# A minibinder against toxin YoeB

The target is toxin YoeB from Candidatus Kaiserbacteria.

Target sequence: MIIGYDRTFEKKYAKLSQKVREQFKKRRDLFIQDPYHPLLYNHALHEPYAGCRCISVTGDYRAIFYHVSDSIVRFINIGTHHELFGT

Starting binder sequence: SRRAALTELLADTYRQEYGPPSAAALRALRDVVAAVARRAERRGRLEVRRDVRRIVRRVFERHGQSEAAIRAGQDLSVRFFVDPLGDDDWRNQ

Backbone model:
């Protein structure tokens, strides 16, 4: 599996605390091993993120991605549930 | 194929961030993917990470690309092959 990151993800990731950045890397590694591992809560999103999916990073932080192909994933955003979805 | 998928990802990201690549730039991106893969097979993935910017410059120069296009190709290739997050992204390859 190949993982890419867009510029928005990279900018937001760089501003996260070290704790959240380390947790994202753990969840990314788990995602590579088992994309549907229960801890990830991997699920499809609706508008405005139709065609994207979401995984849990922490209790509050989420990462949004989409499949470019069966073996390629692009992460496009990371943030708290409120920051990403307005709730 | 995996190389074709990586080329598609790089080309799409190039288009999004730097505008549509020329036909020559697309060929250069494809050749970068192949060169990085061959280097990783010969030298190991950790060693190829140190060489990515040089590989991109050499390949893009062979395709007559401007300095601006070389810098764009280097930005994308480092981000995809070396250091988007400052860690071991080679596990994705």
């Amino acid at each position: 599996m190949i993982i890419g990151y867009d510029r928005t993800f990279e900018k937001k990731y760089a501003k996260l605390s070290q704790k959240v950045r380390e947790q994202f890397k753990k969840r990314r590694d788990l995602f590579i091993q088992d994309p549907y591992h229960p801890l990830l809560y991997n699920h499809a999103l609706h508008e405005p993120y139709a065609g994207c999916r979401c995984i849990s990073v922490t209790g509050d932080y989420r990462a949004i991605f989409y499949h470019v192909s069966d073996s390629i994933v692009r992460f496009i955003n990371i943030g708290t549930h409120h920051e990403l979805f307005g709730t | 194929s995996r190389r074709a998928a990586l080329t598609e990802l790089l080309a799409d990201t190039y288009r999004q961030e730097y505008g549509p690549p020329s036909a020559a730039a697309l060929r250069a991106l494809r050749d970068v993917v192949a060169a990085v893969a061959r280097r990783a097979e010969r030298r190991g993935r950790l060693e190829v990470r140190r060489d990515v910017r040089r590989i991109v410059r050499r390949v893009f120069e062979r395709h007559g690309q401007s300095e601006a296009a070389i810098r764009a190709g280097q930005d994308l290739s480092v981000r995809f092959f070396v250091d988007p997050l400052g860690d071991d992204d080679w596990r994705n390859q």

All complexes here are modeled, and all binding outcomes are predictions rather than measurements.

## Binder helix 1 and the target's strands

Mutant L9Y, in binder helix 1, is predicted to be roughly affinity-preserving. Leu9 rests against target Ile72; the larger tyrosine also reaches Gly4 and Arg74 and hydrogen-bonds to the Tyr5 backbone. The added contacts bring no clear benefit, so the starting sequence remains the best design so far.

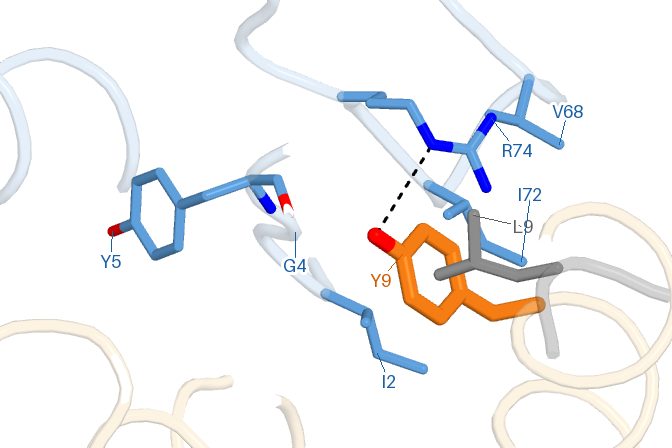
L9Y, with the old side chain in gray, the new one in orange, and target residues including Gly4, Tyr5, Ile72 and Arg74 in blue. Only one of the repeated predictions is pictured each time, with dashes for its possible hydrogen bonds; some don't hold up in repeat predictions, and the text doesn't count them.

Modeling suggests that, with D12H in helix 1, the binder gains a great deal of affinity. Asp12 forms a salt bridge with target Arg74, whereas histidine lies against target Tyr66 and Val68 and hydrogen-bonds to Tyr66. Arg74 now pairs with binder Glu17 and meets Gln16. A ring may suit this partly nonpolar patch better than a carboxylate does. D12H is carried forward.

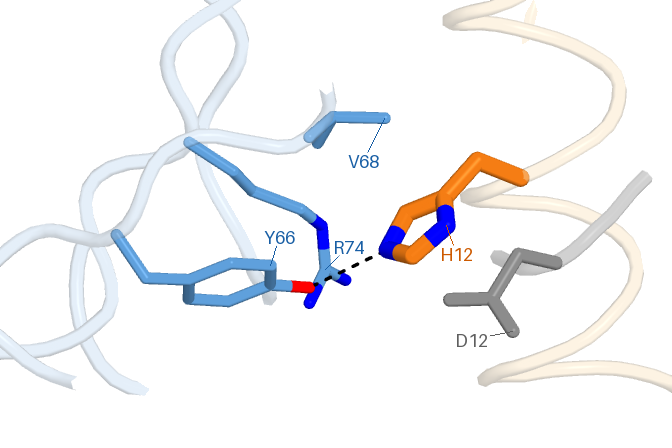
D12H beside target Tyr66, Val68 and Arg74.

In terms of predicted binding, T13E is a step backward from the best design so far. Thr13, in helix 1, only grazes target Arg74, and glutamate makes a salt bridge to it. However, the binder shifts, and its Glu17, Asp75 and Arg79 lose their bridges to target Arg74, Arg7 and Glu10, respectively. The new acid may compete with Glu17 for its partner.

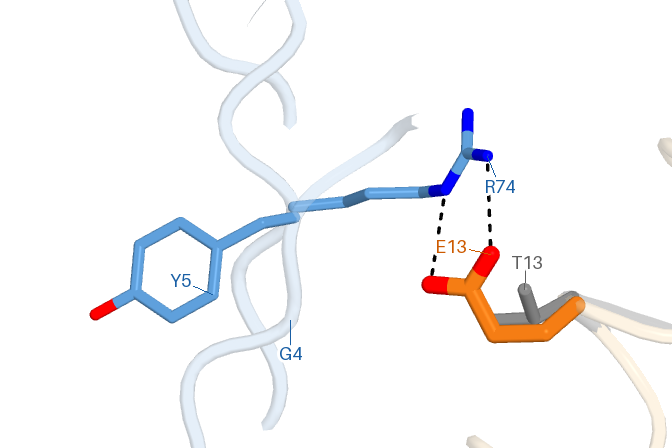
T13E with target Gly4, Tyr5 and Arg74.

Should L9F+Q16F+E17D+L85F be made, recognition of the target is expected to deteriorate sharply. In helix 1, Leu9 had covered target Gly4 and Ile72, Gln16 had met Arg74, and Glu17 had paired with Arg7 and Arg74. Binder loop residue Leu85 had nestled among target Tyr5, Phe9, Tyr13 and Phe24. The mutant cannot be placed reliably, and this result alone does not single out any replacement.

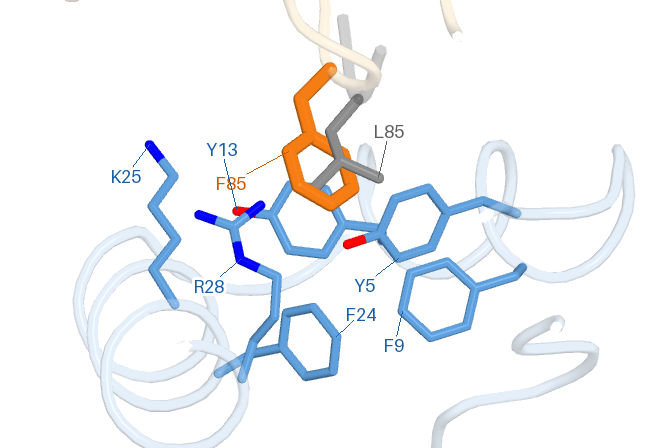
L85F among target Tyr5, Phe9, Tyr13 and Phe24.

Relative to the best design so far, E17D alone makes the modeled interaction much weaker. Aspartate keeps the salt bridges to target Arg7 and Arg74, but binder Arg79 now sits near the similarly charged Arg74. The shorter acid may hold these arginines in a less favorable arrangement, which suggests that reach matters as well as charge.

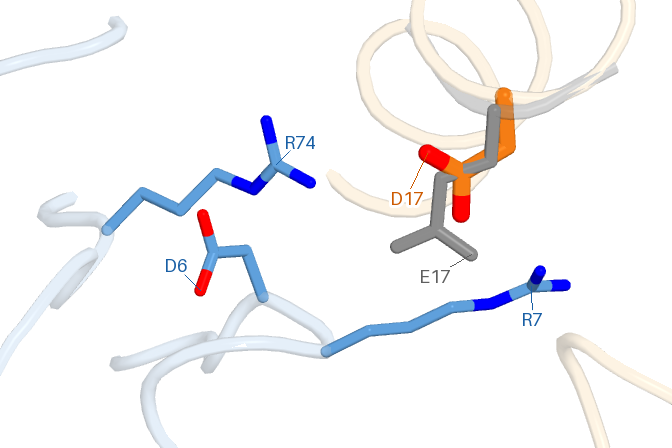
E17D with target Asp6, Arg7 and Arg74.

## The target's helices and the residues facing them

R79Y, in helix 4, yields a binder predicted to grip the target far less firmly than the best design so far. Arg79 pairs with target Glu10 and hydrogen-bonds to the Tyr5 backbone. Tyrosine still lies against target Arg7 and Glu10 but makes neither polar link, and binder Asp75 loses its bridge to Arg7. Filling the space appears insufficient.

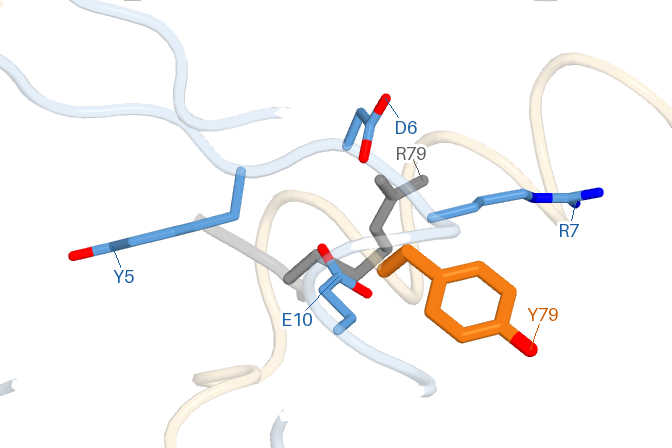
R79Y beside target Tyr5, Arg7 and Glu10.

Mutant E17D+A34D+A72E+D89L is predicted to be strongly affinity-lowering. Binder positions 34 (helix 2), 72 (helix 4) and 89 (loop) have no lasting contact with the target before or after. Asp17 gives up the glutamate's salt bridges and merely brushes target Arg74. Since E17D is damaging alone, it could account for the loss, leaving the other replacements unresolved.

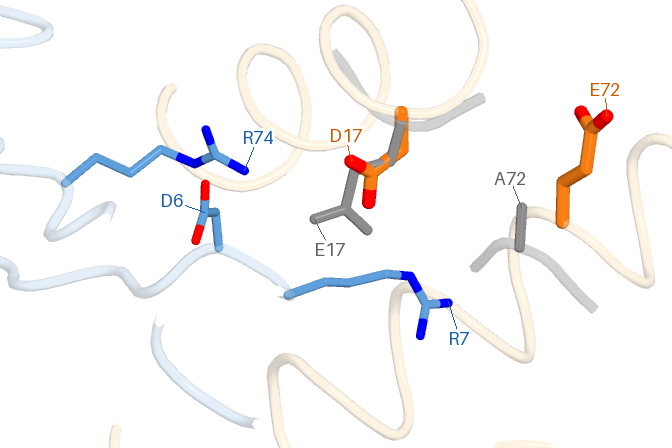
E17D and A72E with target Asp6, Arg7 and Arg74.

Modeling suggests that, with Y18F in helix 1, the binder loses affinity. Tyr18 hydrogen-bonds to target Arg7, while phenylalanine, lacking the hydroxyl, makes no persistent contact. Binder Asp87 also loses its hydrogen bond to target Tyr13. The hydroxyl plausibly helps position Arg7 among the binder's acids.

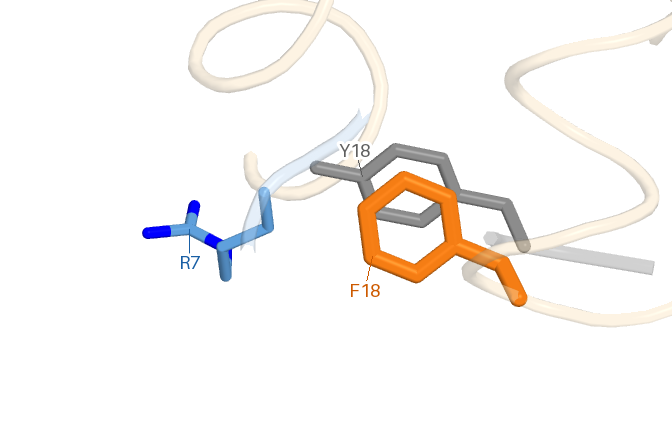
Y18F next to target Arg7.

For computed binding, E8F+D75Y+L85W+D87T is a large step backward from the best design so far. Beforehand, Glu8 in helix 1 touches target Ile72, and Asp75 in helix 4 pairs with target Arg7. In the loop, Leu85 occupies the target's aromatic cluster and Asp87 links to target Tyr13 and Lys25. No dependable complex emerges afterward. Lost charges or an oversized tryptophan could be responsible, but their effects cannot be separated.

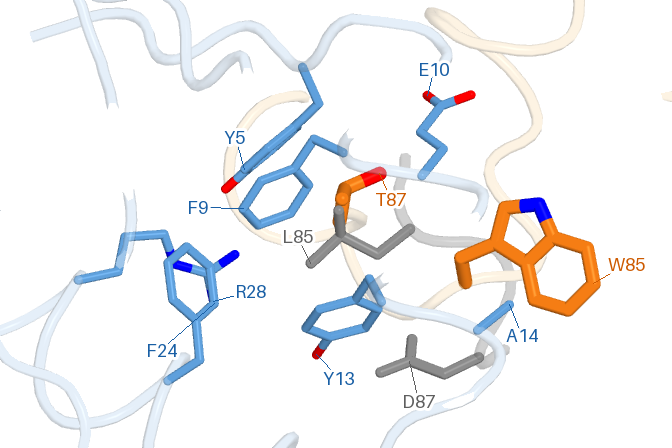
L85W and D87T with target Tyr5, Phe9, Tyr13 and Phe24.

Should A5D+L6I+D83W+D87E be made, recognition of the target is expected to improve. In helix 1, Asp5 keeps alanine's contact with target Ile72 and adds a hydrogen bond to Ser71, while Ile6 meets target Ile2 as leucine did. In the loop, position 83 stays clear of the target. Glu87 retains the hydrogen bond to target Tyr13, now also leans against that residue, and pairs with target Arg21 in place of Lys25. Positions 5 and 87 are plausible contributors, though neither is tested alone. All four replacements are carried forward.

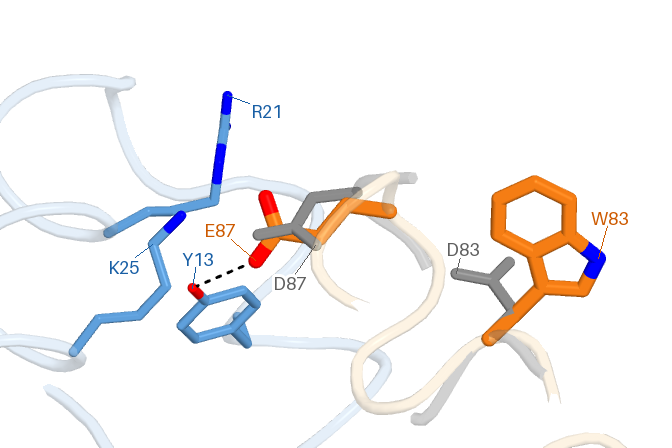
D87E and D83W with target Tyr13, Arg21 and Lys25.

Relative to the best design so far, R79K makes the predicted interaction much weaker. Lysine preserves the salt bridge from helix 4 to target Glu10 but loses the hydrogen bond to the Tyr5 backbone and the packing against Arg7. Binder Asp75 again parts from Arg7. Positive charge alone seems unable to replace arginine's broad, flat guanidinium group, which can serve several partners at once.

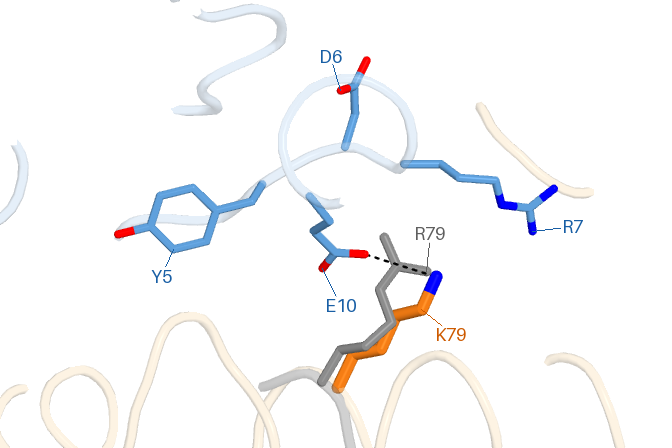
R79K with target Tyr5, Arg7 and Glu10.

E17R yields a binder expected to hold the target far less firmly than the best design so far. At this stage Glu17 pairs with target Arg74 and hydrogen-bonds to the Arg7 backbone. The mutant has no trustworthy placement, so its contacts are unknown, but repulsion from those target arginines is a likely cause.

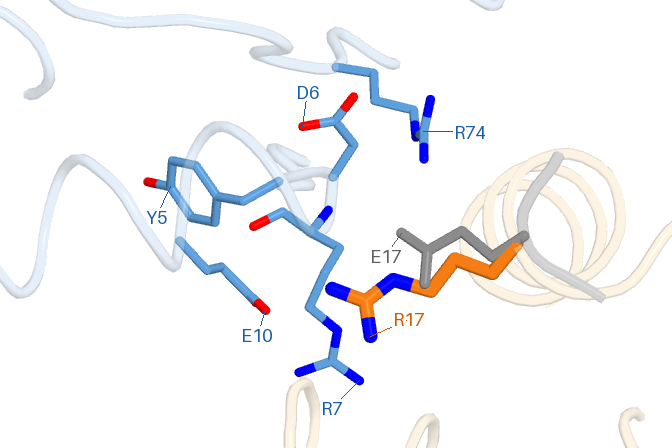
E17R overlaid on the earlier design's pose, with target Arg7, Glu10 and Arg74.

## Binder helices 1 and 4

Mutant H12L is predicted to be essentially affinity-preserving. Leucine keeps the helix 1 contact with target Val68 but gives up those with Tyr66, while binder Gln16 gains a hydrogen bond to target Arg74. The earlier gain at position 12 may therefore owe more to covering Val68, or to removing aspartate, than to bonding with Tyr66. His12 stays.

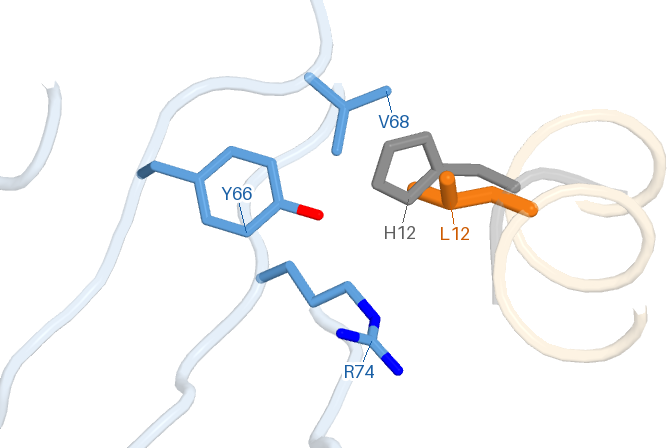
H12L beside target Tyr66, Val68 and Arg74.

Modeling suggests that R79N costs the binder affinity. Asparagine hydrogen-bonds to target Glu10 in place of arginine's salt bridge and no longer reaches Tyr5 or Arg7. The loss is milder than with tyrosine or lysine, perhaps because binder Asp75 keeps its bridge to Arg7 and binder Asp88 gains one to target Arg28.

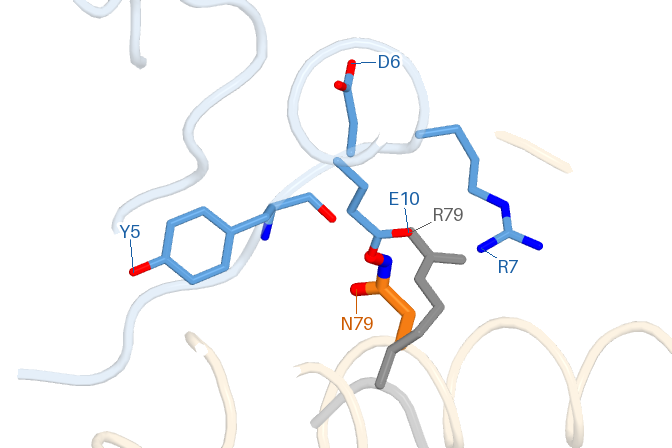
R79N near target Tyr5, Arg7 and Glu10.

In terms of modeled binding, L9N is a major step backward from the best design so far. Leu9 extends from helix 1 over target Ile2, Gly4 and Ile72, and with asparagine no convincing bound arrangement is found. A polar amide probably gains too little on this nonpolar surface to repay the cost of shedding water.

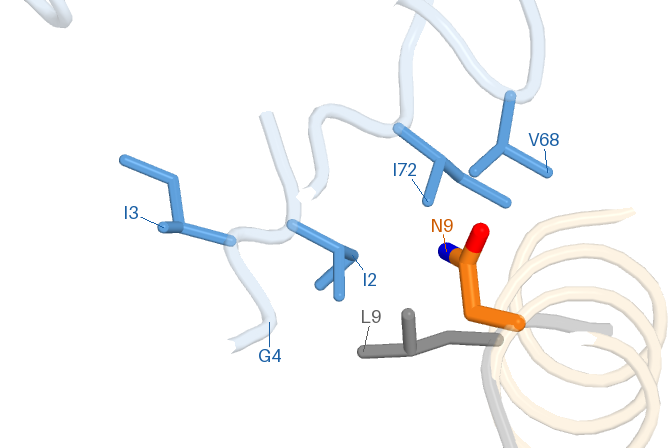
L9N overlaid on the earlier design's pose, with target Ile2, Gly4 and Ile72.

Should L9M be made, recognition of the target is expected to continue largely unaltered. Methionine covers target Ile2, Gly4 and Ile72 just as leucine does. Together with the tyrosine and asparagine results, this suggests that the site needs nonpolar bulk but tolerates different shapes. Leu9 is retained.

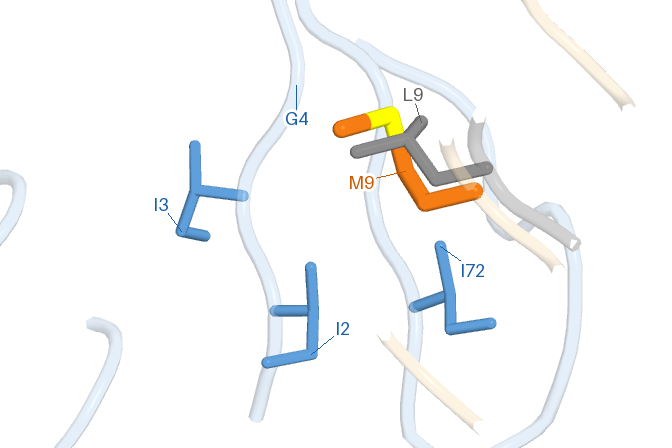
L9M against target Ile2, Gly4 and Ile72.

Relative to the best design so far, Q16D makes the predicted interaction stronger. Gln16, in helix 1, rests against target Arg74, and aspartate keeps that contact while adding a salt bridge. Unlike the acid tried at position 13, it displaces no existing pair, which may explain the benefit. Q16D is carried forward.

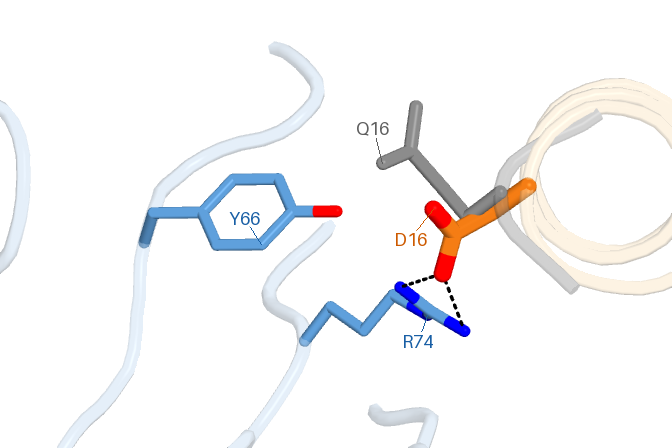
Q16D with target Tyr66 and Arg74.

## The ends of the binder chain

D5H, early in helix 1, yields a binder predicted to grip the target about as firmly as the best design so far. Histidine keeps the contact with target Ile72 and trades the hydrogen bond to Ser71 for packing against it. That bond thus appears replaceable, and Asp5 stays.

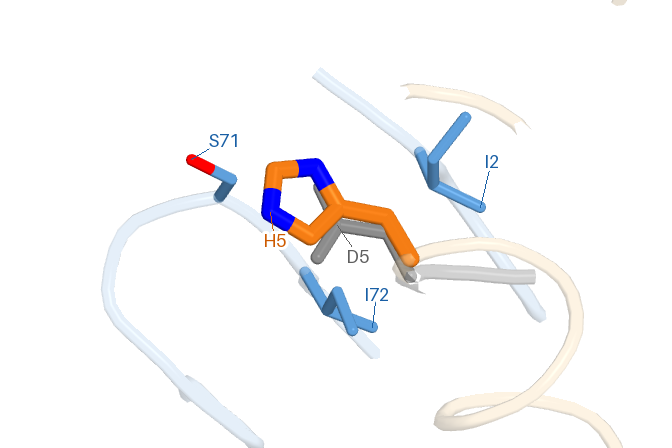
D5H beside target Ile2, Ser71 and Ile72.

Mutant R91K, in the binder's terminal loop, is computed to be roughly affinity-preserving. Arg91 forms a salt bridge with target Asp29, whereas lysine finds no stable partner. A pair so near the chain end may be too mobile to contribute much. The replacement is not kept.

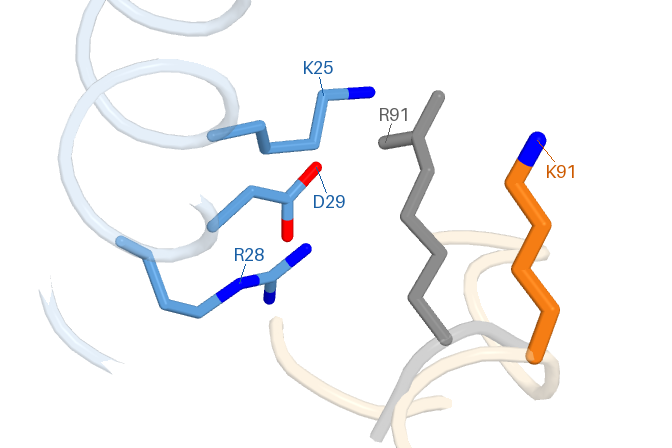
R91K with target Lys25, Arg28 and Asp29.

## The whole interface

The best design overall carries A5D+L6I+D12H+Q16D+D83W+D87E. It is predicted to bind far better than the starting design, and its interface is modeled with confidence.

Final binder sequence: SRRADITELLAHTYRDEYGPPSAAALRALRDVVAAVARRAERRGRLEVRRDVRRIVRRVFERHGQSEAAIRAGQDLSVRFFVWPLGEDDWRNQ

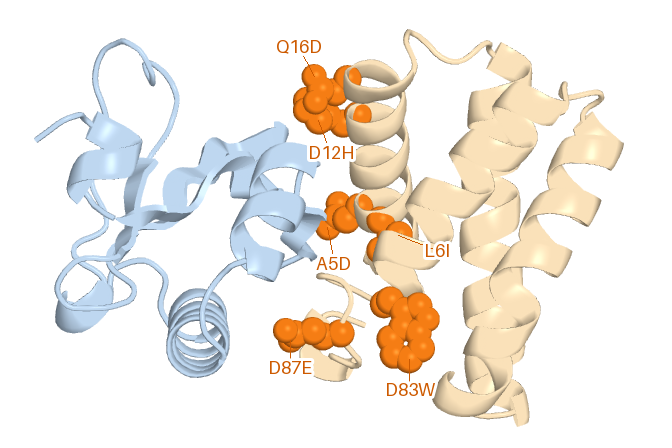
The final complex, with the target in pale blue, the binder in pale orange and the side chains that differ from the start as orange spheres.

Along the target's strands, the predictions favor nonpolar coverage. Binder position 9 needs a sizeable hydrophobic side chain over the target's Ile2, Gly4 and Ile72 patch, with leucine, methionine and tyrosine all serving. Position 12 does better with histidine or leucine against target Val68 than with aspartate. Positions 5 and 91 allow some variation.

Around target Arg7, Glu10 and Arg74, the predictions favor precisely placed polar groups on the binder: aspartate at 16, the full length of glutamate at 17, the tyrosine hydroxyl at 18 and arginine at 79. The best design also pairs its Asp75 with target Arg7, seats Leu85 in the target's aromatic cluster, and extends Glu87 to target Tyr13, Arg21 and Lys25, although none of these three positions is tested alone.

The predictions argue against a small polar residue at 9, shortening or reversing the charge at 17, and replacing Arg79, even with lysine. They also discourage glutamate at 13, where a new salt bridge comes at the expense of those already in place.